Designing a minibinder against a bacterial GIY-YIG domain-containing protein

This site asks a binder to handle two kinds of chemistry at once. One part is a polar loop, with serine hydroxyls, exposed backbone and basic side chains that give up water when covered. Beside it lies a greasy stretch of proline, phenylalanine and isoleucine, and both are near a pair of strand residues whose backbone is available for hydrogen bonding.

Target sequence: MIKEPKTSFSRWKPAALRDSTTSDDPLFPIPKGFDVSGIYLLARFKNKRERENNKDGQLHLNPNVVYIGESKEITRRLEGSRHEKIREYKKVFNDHSLKCLYFSECHVGWTTSDFQERDSARVRKAYLLYLESKLIWEFAKAYSTLPHLNRK

Starting binder, 89 residues: MKKEIKLKEVLKNKKAKKIFKKAKKVIEKAYKKHDDGNLLYYLASLKYPGLTVKQVIDAFEEALDILKHFGDEENYKKLKKLVKEFKKV

Backbone model:
């Protein structure tokens, strides 16, 4: 079947959860070879009201989103020690403990459990780039600017 | 609710085990219906033996949000009831 999957984003989660103890998080320990590709959001929230301000229930349409990115391995990308955008976030927003930084994940699954063996890596990458661009464009259309960390 | 407890310990209770299996079946049916990557991700995560009860409840709550997002009233109601029952055990 060749239907494009509908997308959903996980609840906003503190980014600090991924910094030191994430191996026990059930959203991390996935079977080797399982496709963890997708789109992730980074947002800066000072309070619950900001975190809930998602236009039409769409998490990428929150004015406090600071980055929209793609990865073939979202869980590894969001580990804070090596992520360039998380380092940039710390400096730009002076939030070195990631106290205000949250993330959300949209895993891109095709219709089959045999993702990596049966899908062209190139086609999957093209889809991820398309989706990333679409979400950035929708954000820019809604707020007349790019997410802060997408400007470079 | 005892969220720090390992899932394996809670599933020693036959009622809890039955509820957990039913909840997984609802999520599996929802994945087959909606082809959503996050549903697949949570379904895969729920297979890990070292899960805590908190991690399982978080996965179920994420699945409920996804079902609400898709307007899947039937599976949403089924899973919500099962999650409520699971929390009581």
């Amino acid at each position: 079947m060749i239907k494009e999957p509908k997308t959903s984003f996980s609840r906003w989660k503190p980014a600090a959860l991924r910094d030191s103890t994430t191996s026990d998080d059930p959203l991390f320990p996935i079977p080797k070879g399982f496709d963890v590709s997708g789109i992730y959001l980074l947002a800066r929230f000072k309070n619950k009201r900001e975190r809930e301000n998602n236009k039409d229930g769409q998490l990428h349409l929150n004015p406090n989103v600071v980055y929209i990115g793609e990865s073939k391995e979202i869980t590894r990308r969001l580990e804070g020690s090596r992520h360039e955008k998380i380092r940039e976030y710390k400096k730009v927003f002076n939030d070195h403990s990631l106290k205000c930084l949250y993330f959300s994940e949209c895993h891109v699954g095709w219709t089959t459990s045999d993702f990596q063996e049966r899908d062209s890596a190139r086609v999957r990458k093209a889809y991820l780039l398309y989706l990333e661009s679409k979400l950035i464009w929708e954000f820019a259309k809604a707020y007349s600017t790019l997410p802060h960390l997408n400007r470079k | 609710m005892k969220k720090e407890i390992k899932l394996k310990e809670v599933l020693k209770n036959k009622k809890a085990k039955k509820i957990f299996k039913k909840a997984k079946k609802v999520i599996e049916k929802a994945y087959k219906k909606h082809d959503d990557g996050n549903l697949l991700y949570y379904l895969a995560s729920l297979k890990y033996p070292g899960l805590t009860v908190k991690q399982v409840i978080d996965a179920f709550e994420e699945a409920l949000d996804i079902l609400k997002h898709f307007g899947d009233e039937e599976n949403y109601k089924k899973l919500k009831k099962l999650v409520k029952e699971f929390k009581k055990v």

All structures and outcomes here come from computation, and no affinity has been measured. Each design is built on and compared with the parent sequence, meaning the best one up to that point. Replacements are always in the binder.

1. Tyr41→Phe removes a hydroxyl from the binder's third helix, where the tyrosine rests against target Ile30 and His107. The change is computed to be favorable, and this becomes the parent sequence. Phe41 keeps both partners and adds target Phe28 and Phe34. Nearby, binder Ser45, Leu51 and Asp58 pick up contacts with the same target loop, while Tyr48 leaves target Pro31. A plain ring probably settles more easily into these nonpolar surroundings, having no hydroxyl to strip of water.

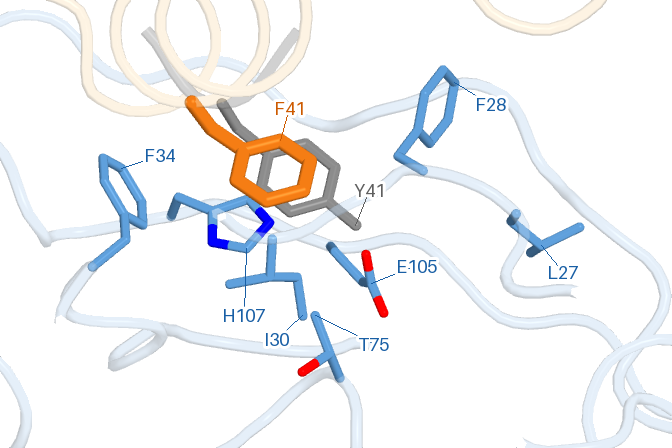
Tyr41→Phe among target Phe28, Ile30, Phe34 and His107, with the old side chain in gray, the new one in orange and target residues in blue. Dashes in these pictures mark polar contacts in a single prediction; only those that persist from model to model count as bonds in the text.

2. Glu62→Asn alters a fourth-helix residue that lies against target Ser10 and Arg11, hydrogen bonds to the Arg11 backbone and forms a salt bridge with Lys13. Computed binding goes down sharply. Asn62 holds on to Arg11 but loses Ser10 and Lys13. A shorter, neutral side chain seems a poor match for this basic loop.

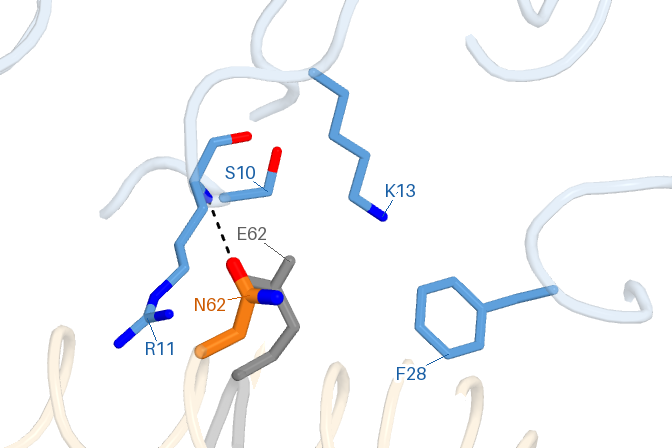
Glu62→Asn beside target Ser10, Arg11 and Lys13.

3. Leu40→Gly/Glu62→Asn pairs the same replacement with removal of a third-helix leucine that touches target Phe34 and Trp110. The result is a predicted loss, though milder than with Asn62 alone. Gly40 hardly reaches Phe34, and Asn62 again lacks the salt bridge. Binder Asp58 now pairs with target Lys13 and Gln55 bonds to the target Leu27 backbone, while His69 leaves target Ser8. The substitute salt bridge may soften the penalty, but this does not show that glycine would help by itself.

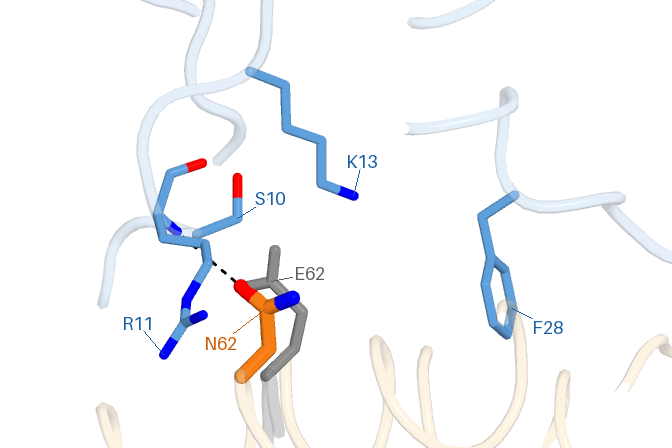
Glu62→Asn in the double replacement, with target Ser10, Arg11 and Lys13.

4. Asp35→Gly strips the side chain from a binder loop residue that only grazes target Pro5, Lys6 and Thr112. Computed binding is essentially unchanged, so the parent sequence stays. Gly35 just brushes Lys6, and binder His69 slips off target Ser8. The aspartate apparently contributes little at this edge of the interface.

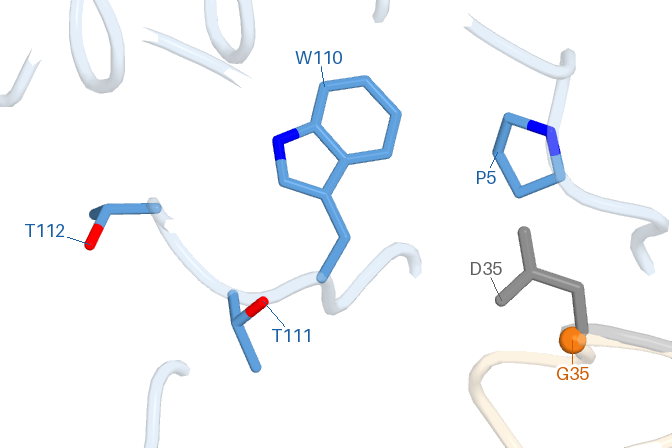
Asp35→Gly near target Pro5, Trp110 and Thr112.

5. Tyr48→Ser/Gln55→Arg changes a loop tyrosine lying on target Pro29 and a fourth-helix glutamine bonded to the target Pro26 backbone. Together they are computed to be neutral, and neither is kept from this design. Ser48 touches Pro29 and bonds to its backbone. Arg55 retains the Pro26 bond, adds backbone bonding and packing with target Leu27, and forms a salt bridge with target Asp25. The extra contacts bring no net benefit, and the pair alone cannot tell us whether the replacements are both inert or cancel out.

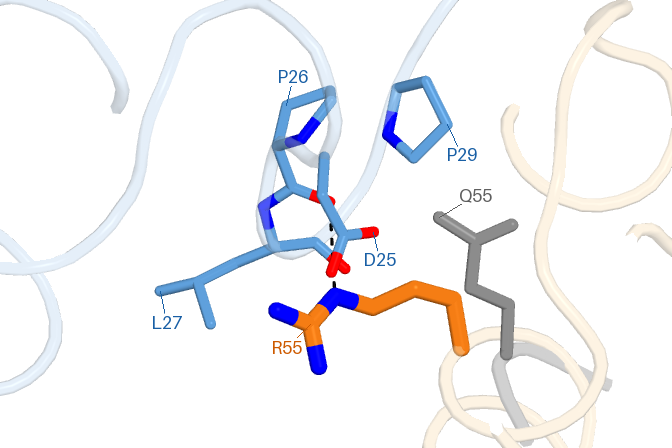
Gln55→Arg with target Asp25, Pro26, Leu27 and Pro29.

6. Leu51→Phe puts an aromatic ring in the binder loop where leucine sits against target Pro29. This is computed to be unfavorable. Phe51 still touches Pro29 but finds no new partner, and binder Phe41 loses target Ile30. The larger ring may nudge the neighboring hydrophobic contacts out of place.

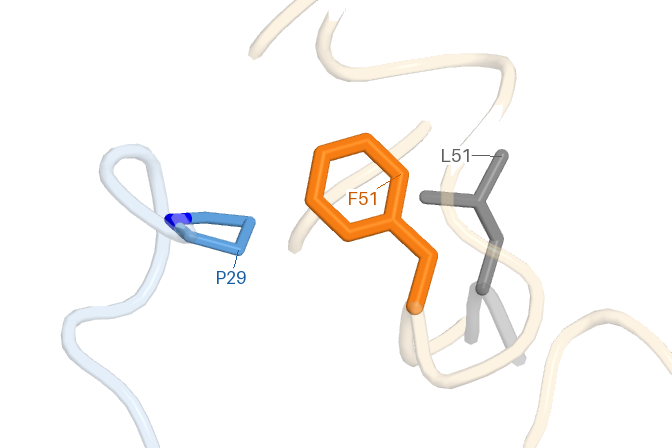
Leu51→Phe next to target Pro29.

7. Tyr48→Ser is now made alone, shrinking the side chain that lies on target Pro29. It gives a predicted gain and joins Phe41 in the parent sequence. Serine still touches Pro29, and the contacts offer no clear explanation, although the bulky ring is evidently dispensable. Comparison with design 5 suggests that Arg55 offsets the benefit there, despite its salt bridge.

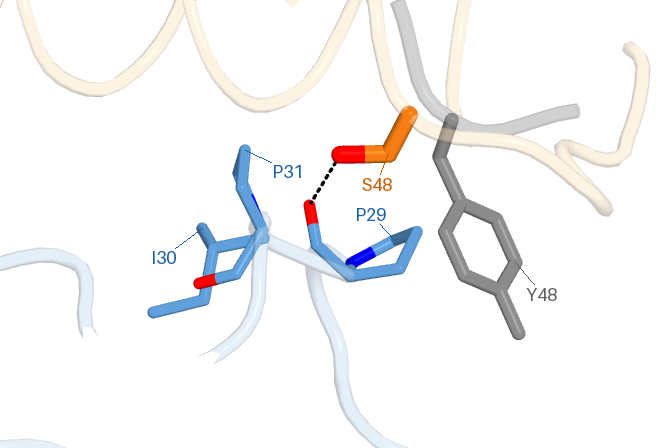
Tyr48→Ser beside target Pro29, Ile30 and Pro31.

8. Asn38→Glu changes a third-helix residue that bonds to the backbone of target Ser8, Glu105 and His107, as well as to the Ser8 side chain, and leans on His107. A large predicted loss follows, and the binder docks differently. Glu38 now lies against target Ser10, Arg11 and Lys13, forming salt bridges with the basic pair. Asparagine can both donate and accept hydrogen bonds, whereas a carboxylate only accepts and is longer here, so it probably cannot reproduce the original network.

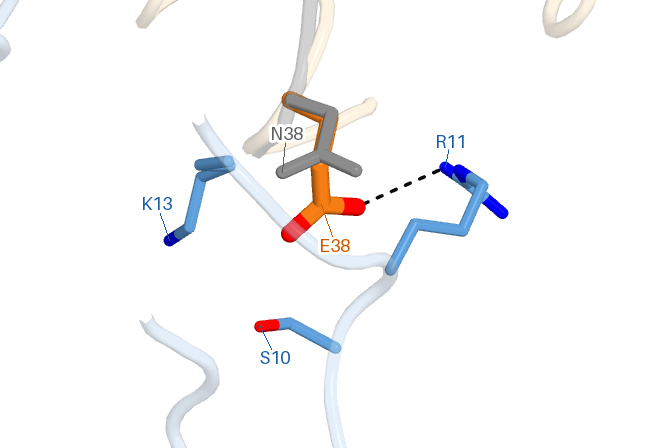
Asn38→Glu with target Ser10, Arg11 and Lys13, the two binder models superimposed.

9. Glu62→Val/Phe70→Ile replaces the glutamate that engages target Ser10, Arg11 and Lys13, along with a fourth-helix ring resting on target Lys6. The pair is computed to be strongly unfavorable. No reliable binding arrangement emerges, so there are no new contacts to interpret. Losing the glutamate is a plausible cause given design 2, and β-branched residues also tend to suit helices less well, but the blame cannot be divided.

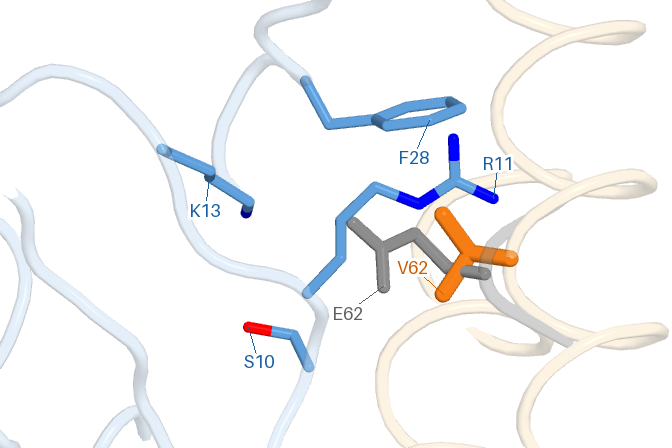
Glu62→Val with target Ser10, Arg11 and Lys13.

10. Ser45→Tyr enlarges a third-helix residue that hydrogen bonds to the target Pro29 backbone. Computed binding goes down steeply. Tyr45 lies against target Phe28 and Pro29, but the hydrogen bond is gone. Binder Ser48 and Ile-sized Leu51 also lose Pro29, and Ala59 loses Phe28. The ring probably acts as a wedge where a small residue lets the surfaces meet.

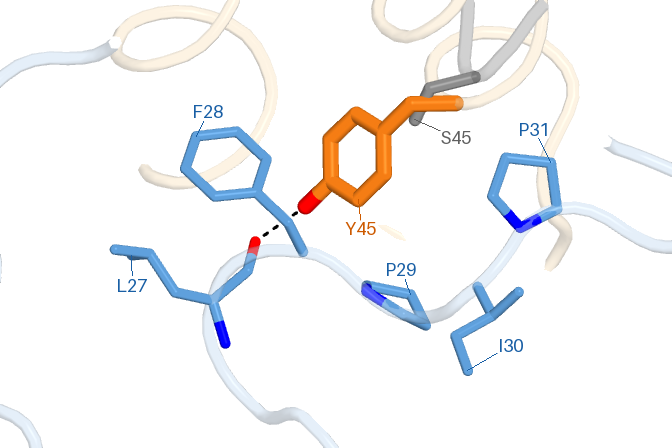
Ser45→Tyr against target Phe28, Pro29 and Ile30.

11. Phe41→Pro swaps out the ring seated among target Phe28, Ile30, Phe34 and His107. The predicted loss is large, and the model cannot place the binder with confidence. Proline cannot fill the same space and lacks the backbone NH used in helical hydrogen bonding, so both packing and local structure may suffer.

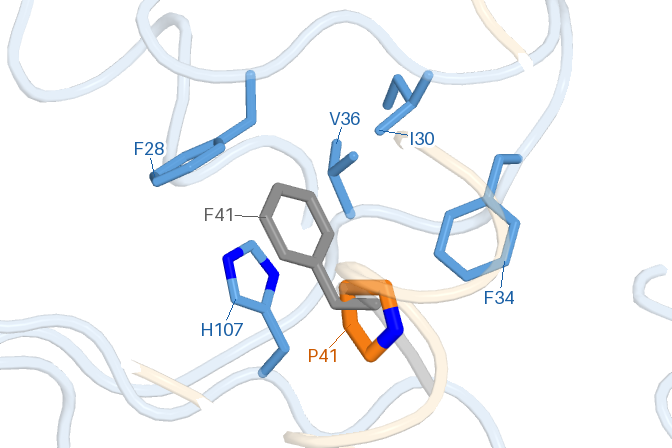
Phe41→Pro overlaid on the parent complex, with target Phe28, Ile30, Phe34 and His107.

12. Asn38→Gln/Phe41→Ile lengthens the amide that bonds to target Ser8, Glu105 and His107, and exchanges the ring in the Phe28, Ile30 and Phe34 patch for a branched chain. This is computed to be very unfavorable, with no dependable docking. Both replacements preserve the general chemistry, which suggests that exact reach or shape matters in at least one position. Neither is tested alone.

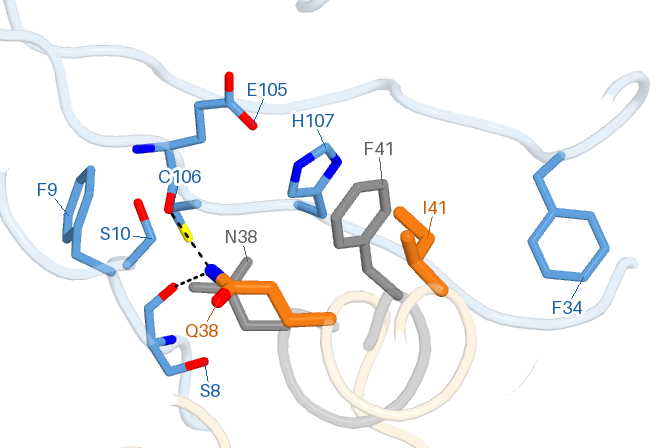
Asn38→Gln/Phe41→Ile with target Ser8, Phe34, Glu105 and His107.

13. Ile66→Gln makes a polar residue of a fourth-helix side chain that sits against target Ser8. Computed binding goes down. Gln66 bonds to both the backbone and side chain of Ser8, but binder Asp36 and Asn38 lose their bonds to that side chain, and Glu61 loses its salt bridge with target Arg11. New contacts from binder Leu40, Glu62 and His69 do not make up the difference. Glutamine appears to compete for a serine that already has partners.

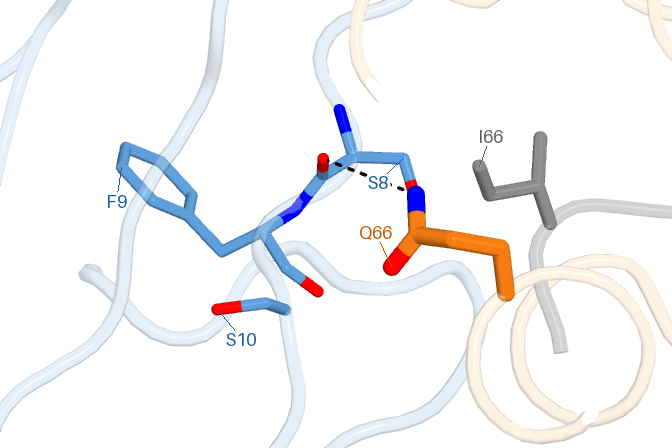
Ile66→Gln beside target Ser8, Phe9 and Ser10.

14. Tyr42→Leu replaces a third-helix ring that contacts target Phe28. The outcome is a large predicted loss. Leu42 still touches Phe28, as binder Glu62 now does, but Asn38 no longer leans on target His107 and Gln55 leaves target Pro29. These shifts only partly explain so big an effect. The tyrosine may provide better aromatic packing or support its neighbors.

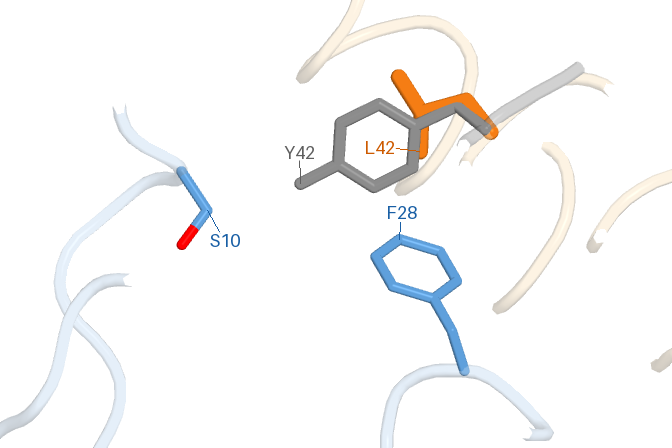
Tyr42→Leu with target Ser10 and Phe28.

15. Leu51→Ile/His69→Leu reshapes the loop residue on target Pro29 and replaces a fourth-helix histidine that makes only glancing contact with target Thr7, Ser8 and Gly57. Computed binding goes up, and both replacements enter the parent sequence. Ile51 stays on Pro29, while Leu69 sits against Ser8 and Gly57. Binder Asp35 gains target Pro5, and Ala59 loses target Phe28. Closer packing at position 69 is a reasonable explanation, but neither replacement can be credited separately.

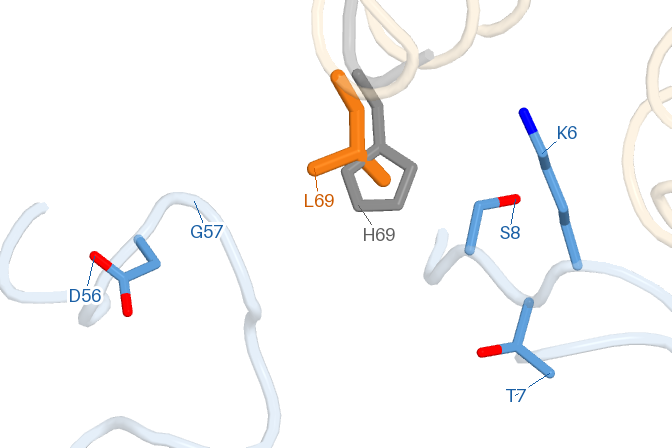
His69→Leu with target Thr7, Ser8 and Gly57.

16. Asp36→Glu adds a methylene to a binder loop residue that bonds to the backbone and side chain of target Ser8. The replacement is computed to be unfavorable and is dropped. Glu36 keeps those bonds and also touches target Lys6 and Thr7. However, binder Asp35 loses target Pro5, Gln55 loses target Pro29, and Ile66 loses Ser8. Accommodating the longer chain probably shifts the surrounding fit.

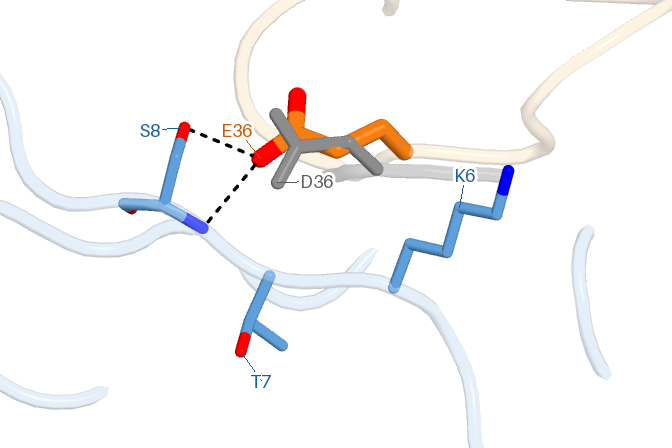
Asp36→Glu with target Lys6, Thr7 and Ser8.

The best overall is design 15, carrying Tyr41→Phe/Tyr48→Ser/Leu51→Ile/His69→Leu. It shows a large predicted gain over the starting binder, and its interface is modelled with confidence.

Final binder sequence: MKKEIKLKEVLKNKKAKKIFKKAKKVIEKAYKKHDDGNLLFYLASLKSPGITVKQVIDAFEEALDILKLFGDEENYKKLKKLVKEFKKV

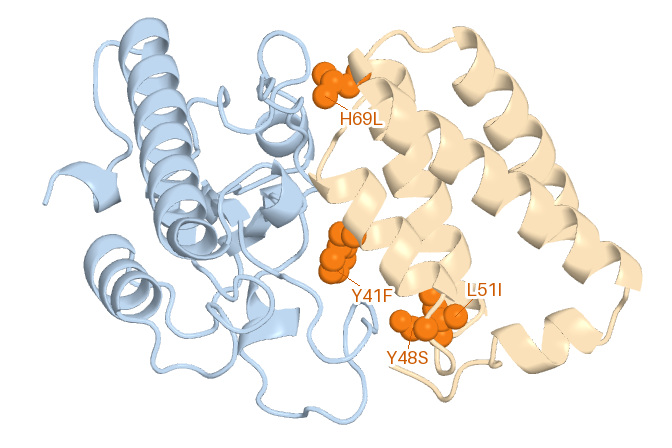
The final complex, with the target in pale blue, the binder in pale orange and side chains that differ from the start as orange spheres.

On the polar side of this target, the predictions favor short hydrogen-bonding side chains in precise positions. Binder Asn38 links target Ser8 to the backbone of Glu105 and His107, and binder Asp36 also holds Ser8. Around that serine, nonpolar Ile66 is preferred to glutamine, and Leu69 fits in the company of Ile51. The target's basic Arg11 and Lys13 call for acidic partners, with binder Glu62 the best supported. Glu61 and Asp65 also pair with Arg11 but are untested.

On the greasy side, the predictions favor binder Phe41 among target Phe28, Ile30, Phe34 and His107, with Tyr42 against Phe28. Near target Pro29 they favor compact residues: serines at binder positions 45 and 48 and an aliphatic chain at 51. The things to avoid are aromatic bulk around Pro29, proline at 41, lengthening Asp36 or Asn38, and giving up Glu62. Extra hydrogen bonds and salt bridges deserve caution too, since several designs add them with no predicted gain.